Substitutions in a nanobody against a carbonate dehydratase

The target is a carbonate dehydratase from Euryarchaeota: MILKNPAGEFPRISESAYVCESAVITGNVIIGENVFIAPHSSIRADEPDSKVIIKNNCNIQDNVTVHSLANTTAIIDDFTSLAHGCIVHGPIKIGKNCFIGFNSVVYASSIGDRCFISHRALVKDVRIPDNRVVEDGWIINRQDYVNKLEKITDELIEFANNVAHTNIMLTKYYSKIRDV

The starting nanobody, numbered sequentially like the target rather than by an antibody scheme, is: QVQLVESGGGSVQAGGSLRLSCAASGTALTRISIGWFRQAPGKEREGVAALRPFDDSTYYADSVKGRFTVSLDNAKNTVYLQMNSLKPEDTALYYCAARRIRHDLDIDPKDYEYWGQGTQVTVSA

The predicted pose of the binder on its target:
Amino acid sequence: MILKNPAGEFPRISESAYVCESAVITGNVIIGENVFIAPHSSIRADEPDSKVIIKNNCNIQDNVTVHSLANTTAIIDDFTSLAHGCIVHGPIKIGKNCFIGFNSVVYASSIGDRCFISHRALVKDVRIPDNRVVEDGWIINRQDYVNKLEKITDELIEFANNVAHTNIMLTKYYSKIRDV
Amino acid sequence: QVQLVESGGGSVQAGGSLRLSCAASGTALTRISIGWFRQAPGKEREGVAALRPFDDSTYYADSVKGRFTVSLDNAKNTVYLQMNSLKPEDTALYYCAARRIRHDLDIDPKDYEYWGQGTQVTVSA
């Protein structure tokens, strides 16, 4: 479902994006090219002057929530994967080629390029530089904890790239079978 | 509560430099923008520069562009104002101020919610 917010704003979605029927996109939301929006995801910009921007070649997997606060933006940059059940809550900036793992929460943070946030992690109130890993179950909610993060490995970069590529292909596949 | 403490003020001759510090506590820097303001005797408080720590966006008043630079030390939760090529006209009480993060970044004093007590900068001819 694609809905207006109370201010009358309507999502702007690239024709090359694929939005599953059970996904709900509301308000001041911009969806870039080749984006895959999986079942039961919720992407909402319905507070005053809030905005959500999903750039090109991203995927928003099953049961993902993306929301932003009034007068703030949630922005997800190119080739980033928001994996099953994660919560991305603005103000938030997530760089290119990132992976946000299953049921992880990211909030009020800036995350650089090529970051891997693993499963059931919490990232809140911090600035994470490029090329970092947050491990399964870690809580990164103070800036000094960011110093403990290890650099991402080539193996994790390749894993994240493969997830993004797979979902780009799914976007094309599902687009071929829609409404013929 | 957001608390802001300025330091680094003092006296300097024209052409000199000073660095002001604004130590913030009571909030994450990713949730606020920080502005620098100044007030000369008998004048209204005016905006000098601002920094949004979230994405490193900066804004400068025309009168200080090229001479003043804002910067951030995340580890110390501190914003700096580097003031170079100081002029007597820069003499003022300098304040740091904070507001909740927004799309825009400005230097209008009316948009800022939390204020420090100020630090004096005096530039002699």
């Amino acid at each position: 479902m694609i809905l207006k917010n109370p201010a009358g704003e309507f999502p702007r979605i690239s024709e090359s994006a694929y939005v599953c029927e059970s996904a709900v996109i509301t308000g001041n939301v911009i969806i870039g090219e080749n984006v895959f929006i999986a079942p039961h995801s919720s992407i909402r910009a319905d507070e005053p002057d809030s905005k959500v921007i999903i750039k090109n070649n991203c995927n928003i997997q099953d049961n993902v929530t993306v929301h932003s606060l009034a007068n703030t933006t949630a922005i997800i940059d190119d080739f980033t994967s928001l994996a099953h059940g994660c919560i991305v809550h603005g103000p938030i900036k997530i760089g290119k080629n990132c992976f946000i793992g299953f049921n992880s929460v990211v909030y009020a943070s800036s995350i650089g390029d090529r970051c891997f946030i693993s499963h059931r992690a919490l990232v809140k109130d911090v600035r994470i530089p490029d090329n970092r890993v947050v491990e399964d179950g870690w809580i990164i909610n103070r800036q000094d904890y960011v110093n403990k993060l290890e650099k991402i490995t080539d193996e994790l970069i390749e894993f994240a790239n493969n997830v993004a590529h797979t979902n780009i292909m799914l976007t094309k596949y599902y687009s071929k079978i829609r409404d013929v | 509560q957001v608390q802001l403490v300025e330091s680094g003020g003092g006296s300097v001759q024209a052409g000199g430099s000073l660095r002001l510090s604004c130590a913030a506590s009571g909030t994450a820097l990713t949730r606020i923008s920080i502005g620098w303001f100044r007030q000369a005797p008998g004048k209204e408080r005016e905006g000098v520069a601002a920094l949004r720590p979230f994405d490193d966006s900066t804004y400068y008043a025309d009168s200080v562009k090229g001479r003043f630079t804002v910067s951030l030390d995340n580890a110390k939760n501190t914003v700096y104002l580097q003031m170079n090529s100081l002029k007597p006209e820069d003499t003022a009480l300098y304040y740091c101020a904070a507001r909740r993060i927004r799309h825009d970044l400005d230097i209008d004093p009316k948009d800022y919610e939390y204020w420090g007590q100020g630090t004096q900068v005096t530039v002699s001819a």

Every structure here is a model, and every effect on binding comes from a computed interface score, not an experiment.

Problem. What happens when the binder takes T30→V in CDR1?

Solution. The substitution is predicted to boost binding. Threonine hydrogen-bonds to the backbone of target A108 and rests against V126. Valine gives up that bond but lies along target D125, V126 and R127. The two side chains have nearly the same shape, so the site probably values nonpolar packing above the hydroxyl. This design becomes the parent, the best so far and the basis for the next step.

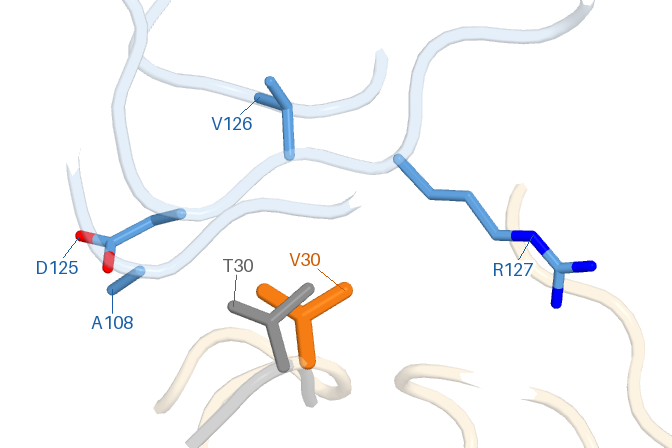
T30→V, with the old side chain in gray, the new one in orange, and target A108, D125, V126 and R127 in blue. Here and below, any dashes link polar atoms that lie close in one sampled model; the text follows the consensus of the predictions, so the two can differ.

Problem. How does V30→H, at the same position, compare with the parent?

Solution. It ranks far lower. Valine's fit along target D125 to R127 gives way to a model with no reliable placement of the binder. A larger, polar ring may be hard to accommodate there. Valine stays.

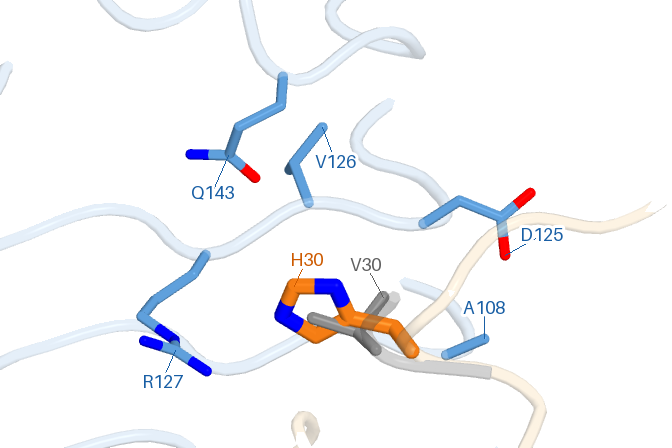
V30→H beside target D125, V126, R127 and Q143.

Problem. What does F54→G do in CDR2?

Solution. Predicted binding is greatly diminished. Phenylalanine covers target P91, I92, K93, S109 and S110, and its backbone hydrogen-bonds to S110. The glycine variant's docking is uncertain, but removing the side chain presumably leaves this patch uncovered and loosens the loop. The parent is unchanged.

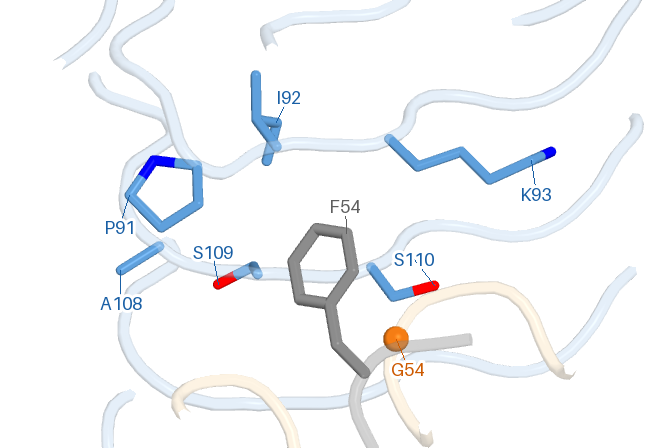
F54→G with target P91, I92, K93, S109 and S110.

Problem. How does V30→R fare in CDR1?

Solution. It is far inferior by the score, and is dropped. No dependable pose emerges to replace valine's contacts. Arginine could in principle pair with target D125, but it is long and would also bring positive charge near target R127.

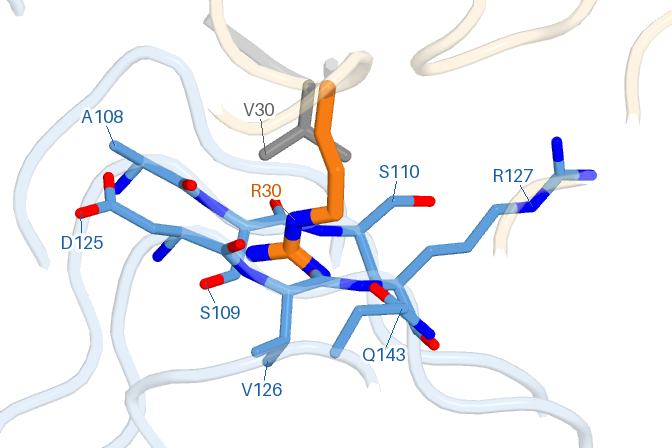
V30→R laid onto the parent's pose, near target D125, V126 and R127.

Problem. What follows from R31→H, one residue along?

Solution. The design ranks much lower. Arginine forms a salt bridge with target D125, hydrogen-bonds to Y107 and packs against Y107 and A108, despite the like charge of target K124 nearby. Histidine is shorter and mostly neutral, so it probably cannot do the same work, though its model is too uncertain to show this. R31 is retained.

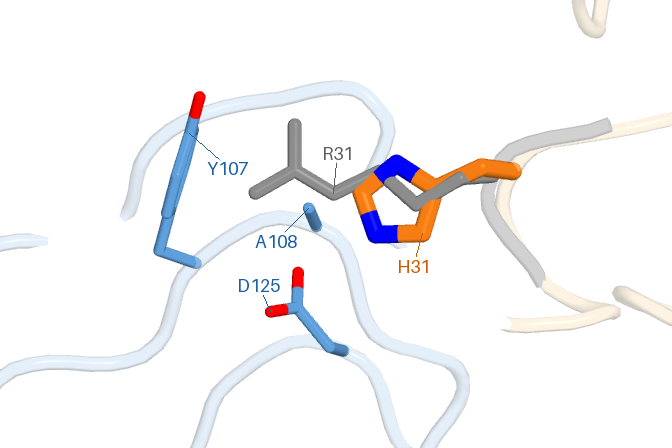
R31→H with target Y107, A108 and D125.

Problem. What is the effect of P53→V in CDR2?

Solution. It is predicted to diminish binding, so proline stays. Both residues make the same backbone hydrogen bond to target R127, and the contacts do not explain the difference. Proline's ring may help hold the loop in shape.

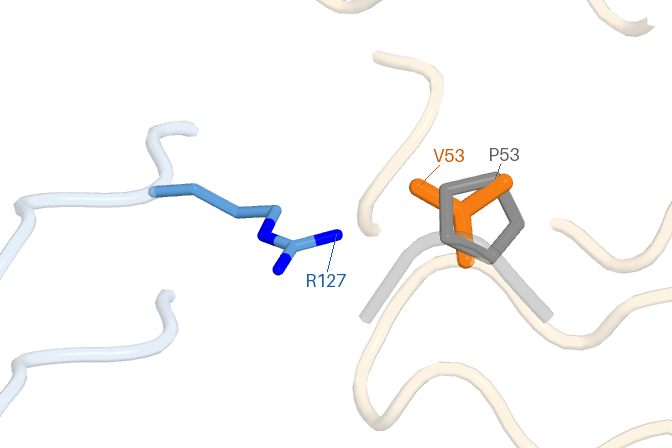
P53→V beside target R127.

Problem. Where does D56→Y, also in CDR2, rank?

Solution. It ranks lower than the parent and is set aside. Aspartate forms a salt bridge with target R127, which neutral tyrosine cannot supply. The lost charge is a plausible cause, although the variant's position on the target is unresolved.

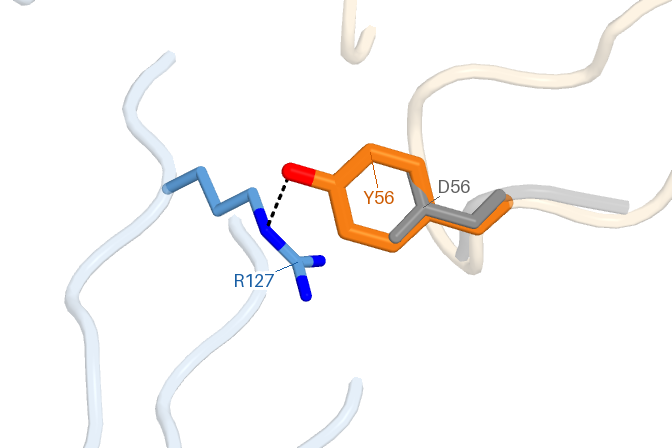
D56→Y beside target R127.

Problem. What does the binder make of V30→W in CDR1?

Solution. Predicted binding falls sharply, and the parent stands. The model finds no convincing arrangement with tryptophan where valine meets target D125 to R127. Since tryptophan is largely nonpolar, greasiness alone seems insufficient here.

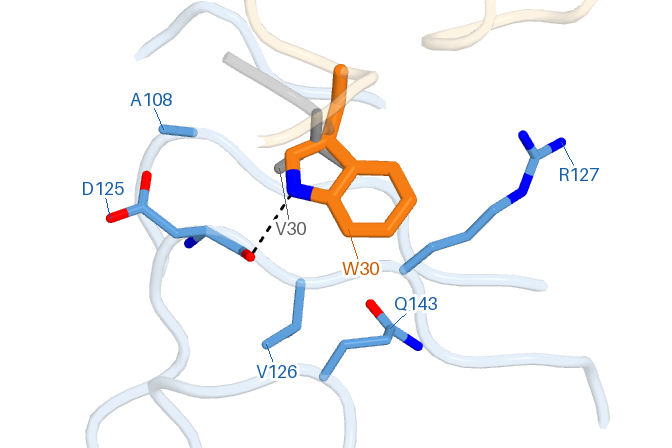
V30→W with target D125, V126, R127 and Q143.

Problem. And what of V30→P?

Solution. Proline is inferior by the score, though less severely than the larger residues. Its pose is also doubtful. It is close to valine in size, but restricts the backbone and lacks an amide hydrogen, which may disturb how CDR1 meets the target. Valine is kept.

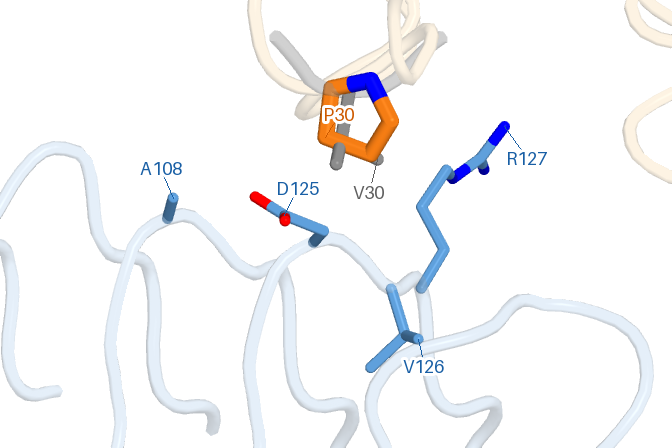
V30→P with target A108, D125, V126 and R127.

Problem. Turning to CDR3, what does H103→N do?

Solution. This step ranks higher and supplies the new parent. Histidine hydrogen-bonds to target D49, T73 and the backbone of N71, and packs against D49 and N71. Asparagine bonds to the backbones of target D49 and T73 and to the T73 side chain, while its own backbone bonds to both the backbone and side chain of N71. Its packing shifts to target N71 and T72. A compact amide, able to donate and accept hydrogen bonds, appears to suit this polar site.

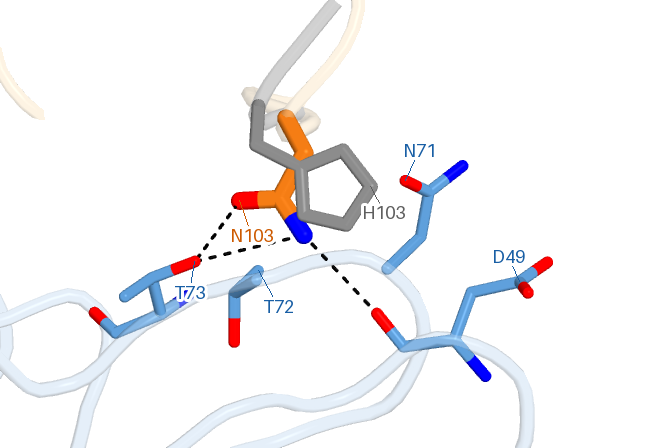
H103→N among target D49, N71, T72 and T73.

Problem. With V30 and N103 in place, how does F54→E fare in CDR2?

Solution. The substitution is predicted to diminish binding and is not kept. The backbone hydrogen bond to target S110 survives, but packing against P91, I92, K93 and S109 disappears. Binder N74, in the framework, gains contact with target R127, evidently too little to compensate. A carboxylate seems a poor replacement for a nonpolar surface, even with target K93 close by.

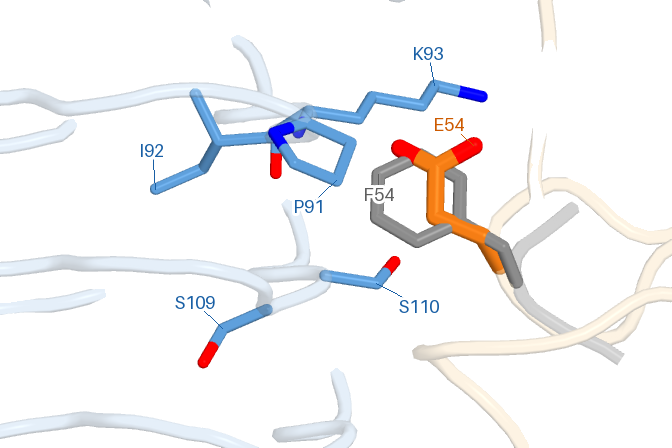
F54→E with target P91, I92, K93, S109 and S110.

Problem. What does V30→W do in this parent, which carries N103?

Solution. It again ranks far lower and is discarded. In this parent, valine touches target D125 and V126. Tryptophan extends to target R127 and Q143, and hydrogen-bonds to Q143 and the backbone of D125. These added contacts do not account for the drop. The large ring may strain the fit, and more contacts need not mean a better design.

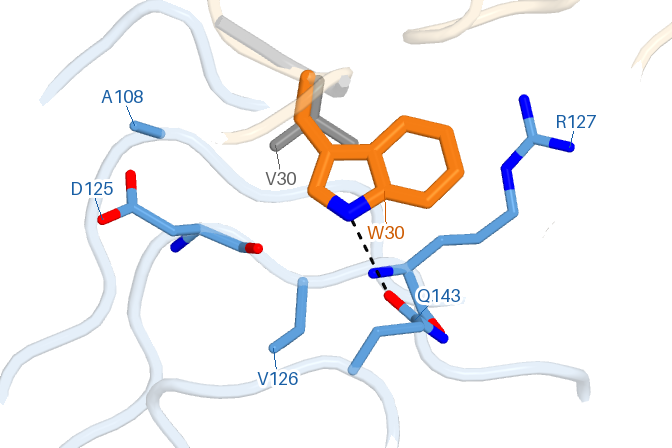
V30→W near target D125, V126, R127 and Q143.

Problem. How does V30→Y compare?

Solution. Tyrosine is far inferior by the score, so valine remains. It adds target R127 to valine's contacts, but other interactions vanish. Binder R31 leaves target A108, and the backbones of binder F54 and N103 lose hydrogen bonds to target S110 and N71, respectively. Losses in all three loops suggest that bulk at position 30 shifts the whole nanobody.

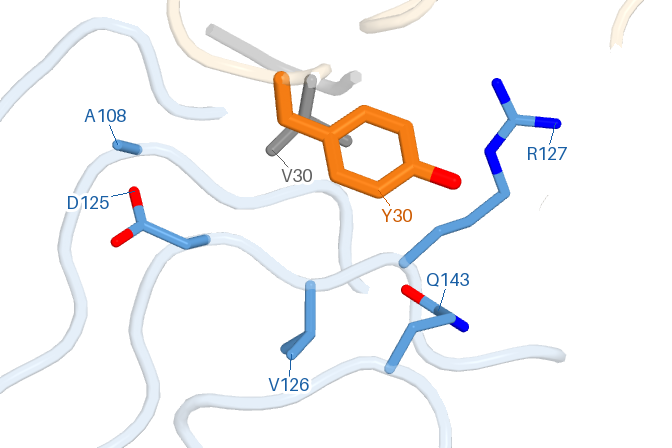
V30→Y with target D125, V126, R127 and Q143.

Problem. What comes of I101→N in CDR3?

Solution. Predicted binding is diminished. Isoleucine packs against target P91, whereas asparagine only grazes N71, T72 and P91. Binder R31 also loses contact with target A108, and the N103 backbone loses its bond to the side chain of target N71. The proline ring probably needs a nonpolar partner, and I101 stays.

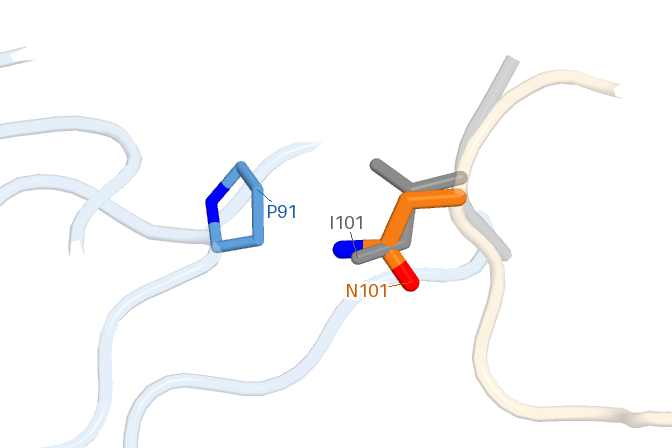
I101→N beside target P91.

Problem. What is the result of D56→G in CDR2?

Solution. It ranks lower and is not carried forward. The salt bridge to target R127 goes, and glycine makes no consistent contact in its place. With both a large and a tiny neutral residue falling short, the negative charge is likely what matters.

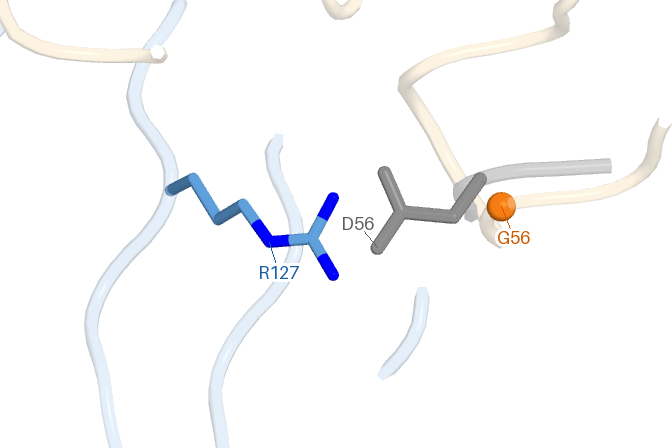
D56→G beside target R127.

Problem. What happens with F54→L in the same loop?

Solution. Leucine is superior by the score, and this design becomes the parent. It keeps phenylalanine's packing against target P91, I92 and S109 and the backbone bond to S110, while trading contact with K93 for packing on S110. Elsewhere, binder N74 gains contact with target R127, and binder R31 loses its packing against target D125 but keeps the salt bridge. Taken with glycine and glutamate, this suggests that the patch needs nonpolar bulk but no aromatic ring.

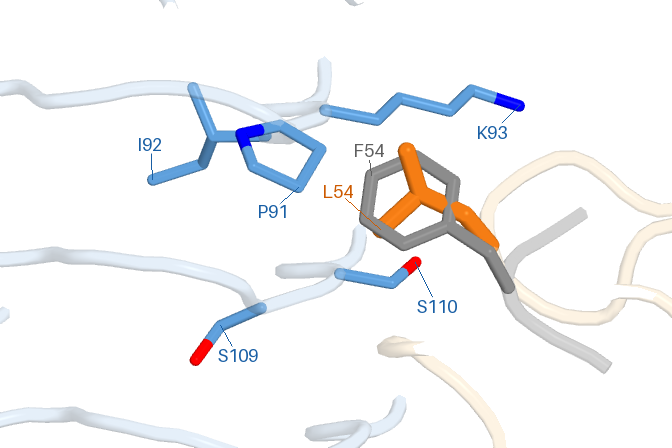
F54→L with target P91, I92, K93, S109 and S110.

Problem. What does R102→P do in CDR3?

Solution. It is predicted to diminish binding greatly, and arginine stays. Arginine lies against target N71, which proline scarcely reaches, and the backbone of neighboring binder N103 loses its hydrogen bond to the N71 side chain. Proline may both remove packing and bend the loop out of register.

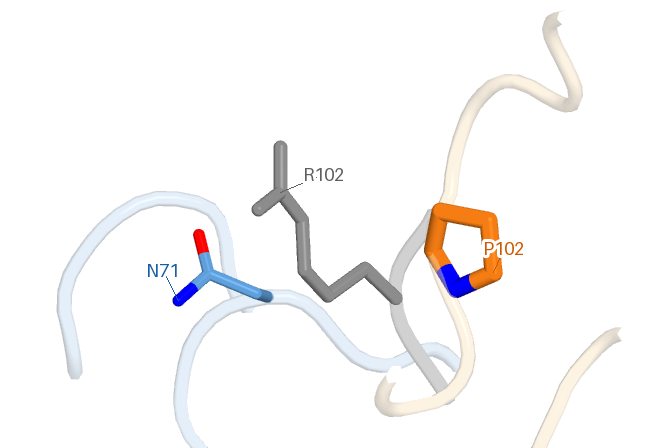
R102→P beside target N71.

The best design overall carries T30→V + F54→L + H103→N. It ranks far higher than the start, with a moderately confident predicted interface, and its sequence is: QVQLVESGGGSVQAGGSLRLSCAASGTALVRISIGWFRQAPGKEREGVAALRPLDDSTYYADSVKGRFTVSLDNAKNTVYLQMNSLKPEDTALYYCAARRIRNDLDIDPKDYEYWGQGTQVTVSA

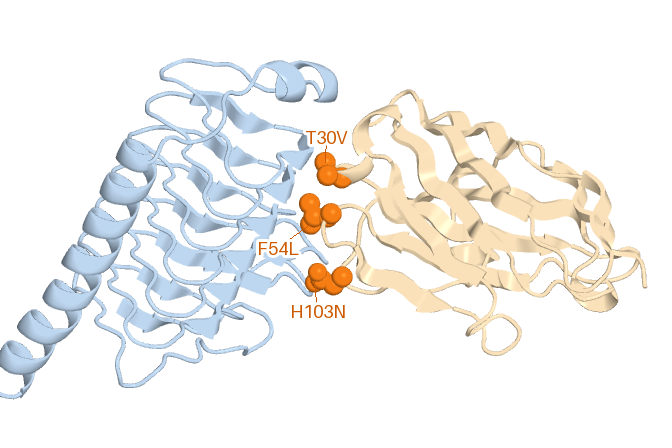
The final complex, with the target in pale blue, the binder in pale orange and the side chains that differ from the start as orange spheres.

What, then, does this target want from a binder? Along target D125 to R127, the predictions favor a compact nonpolar valine at binder position 30, flanked by complementary charges: R31 for target D125 and D56 for target R127. Around target P91, they favor aliphatic side chains, L54 and I101, with P53 preserved next to the leucine. At target D49 and N71 to T73, they favor a small hydrogen-bonding amide at binder position 103, with R102 beside it. Binder A28 and N74 also touch the target, but their preferences are untested.

The predictions disfavor large side chains at binder position 30, proline at 30 or 102, glycine or glutamate at 54, a polar amide at 101, and giving up the charge at 31 or 56.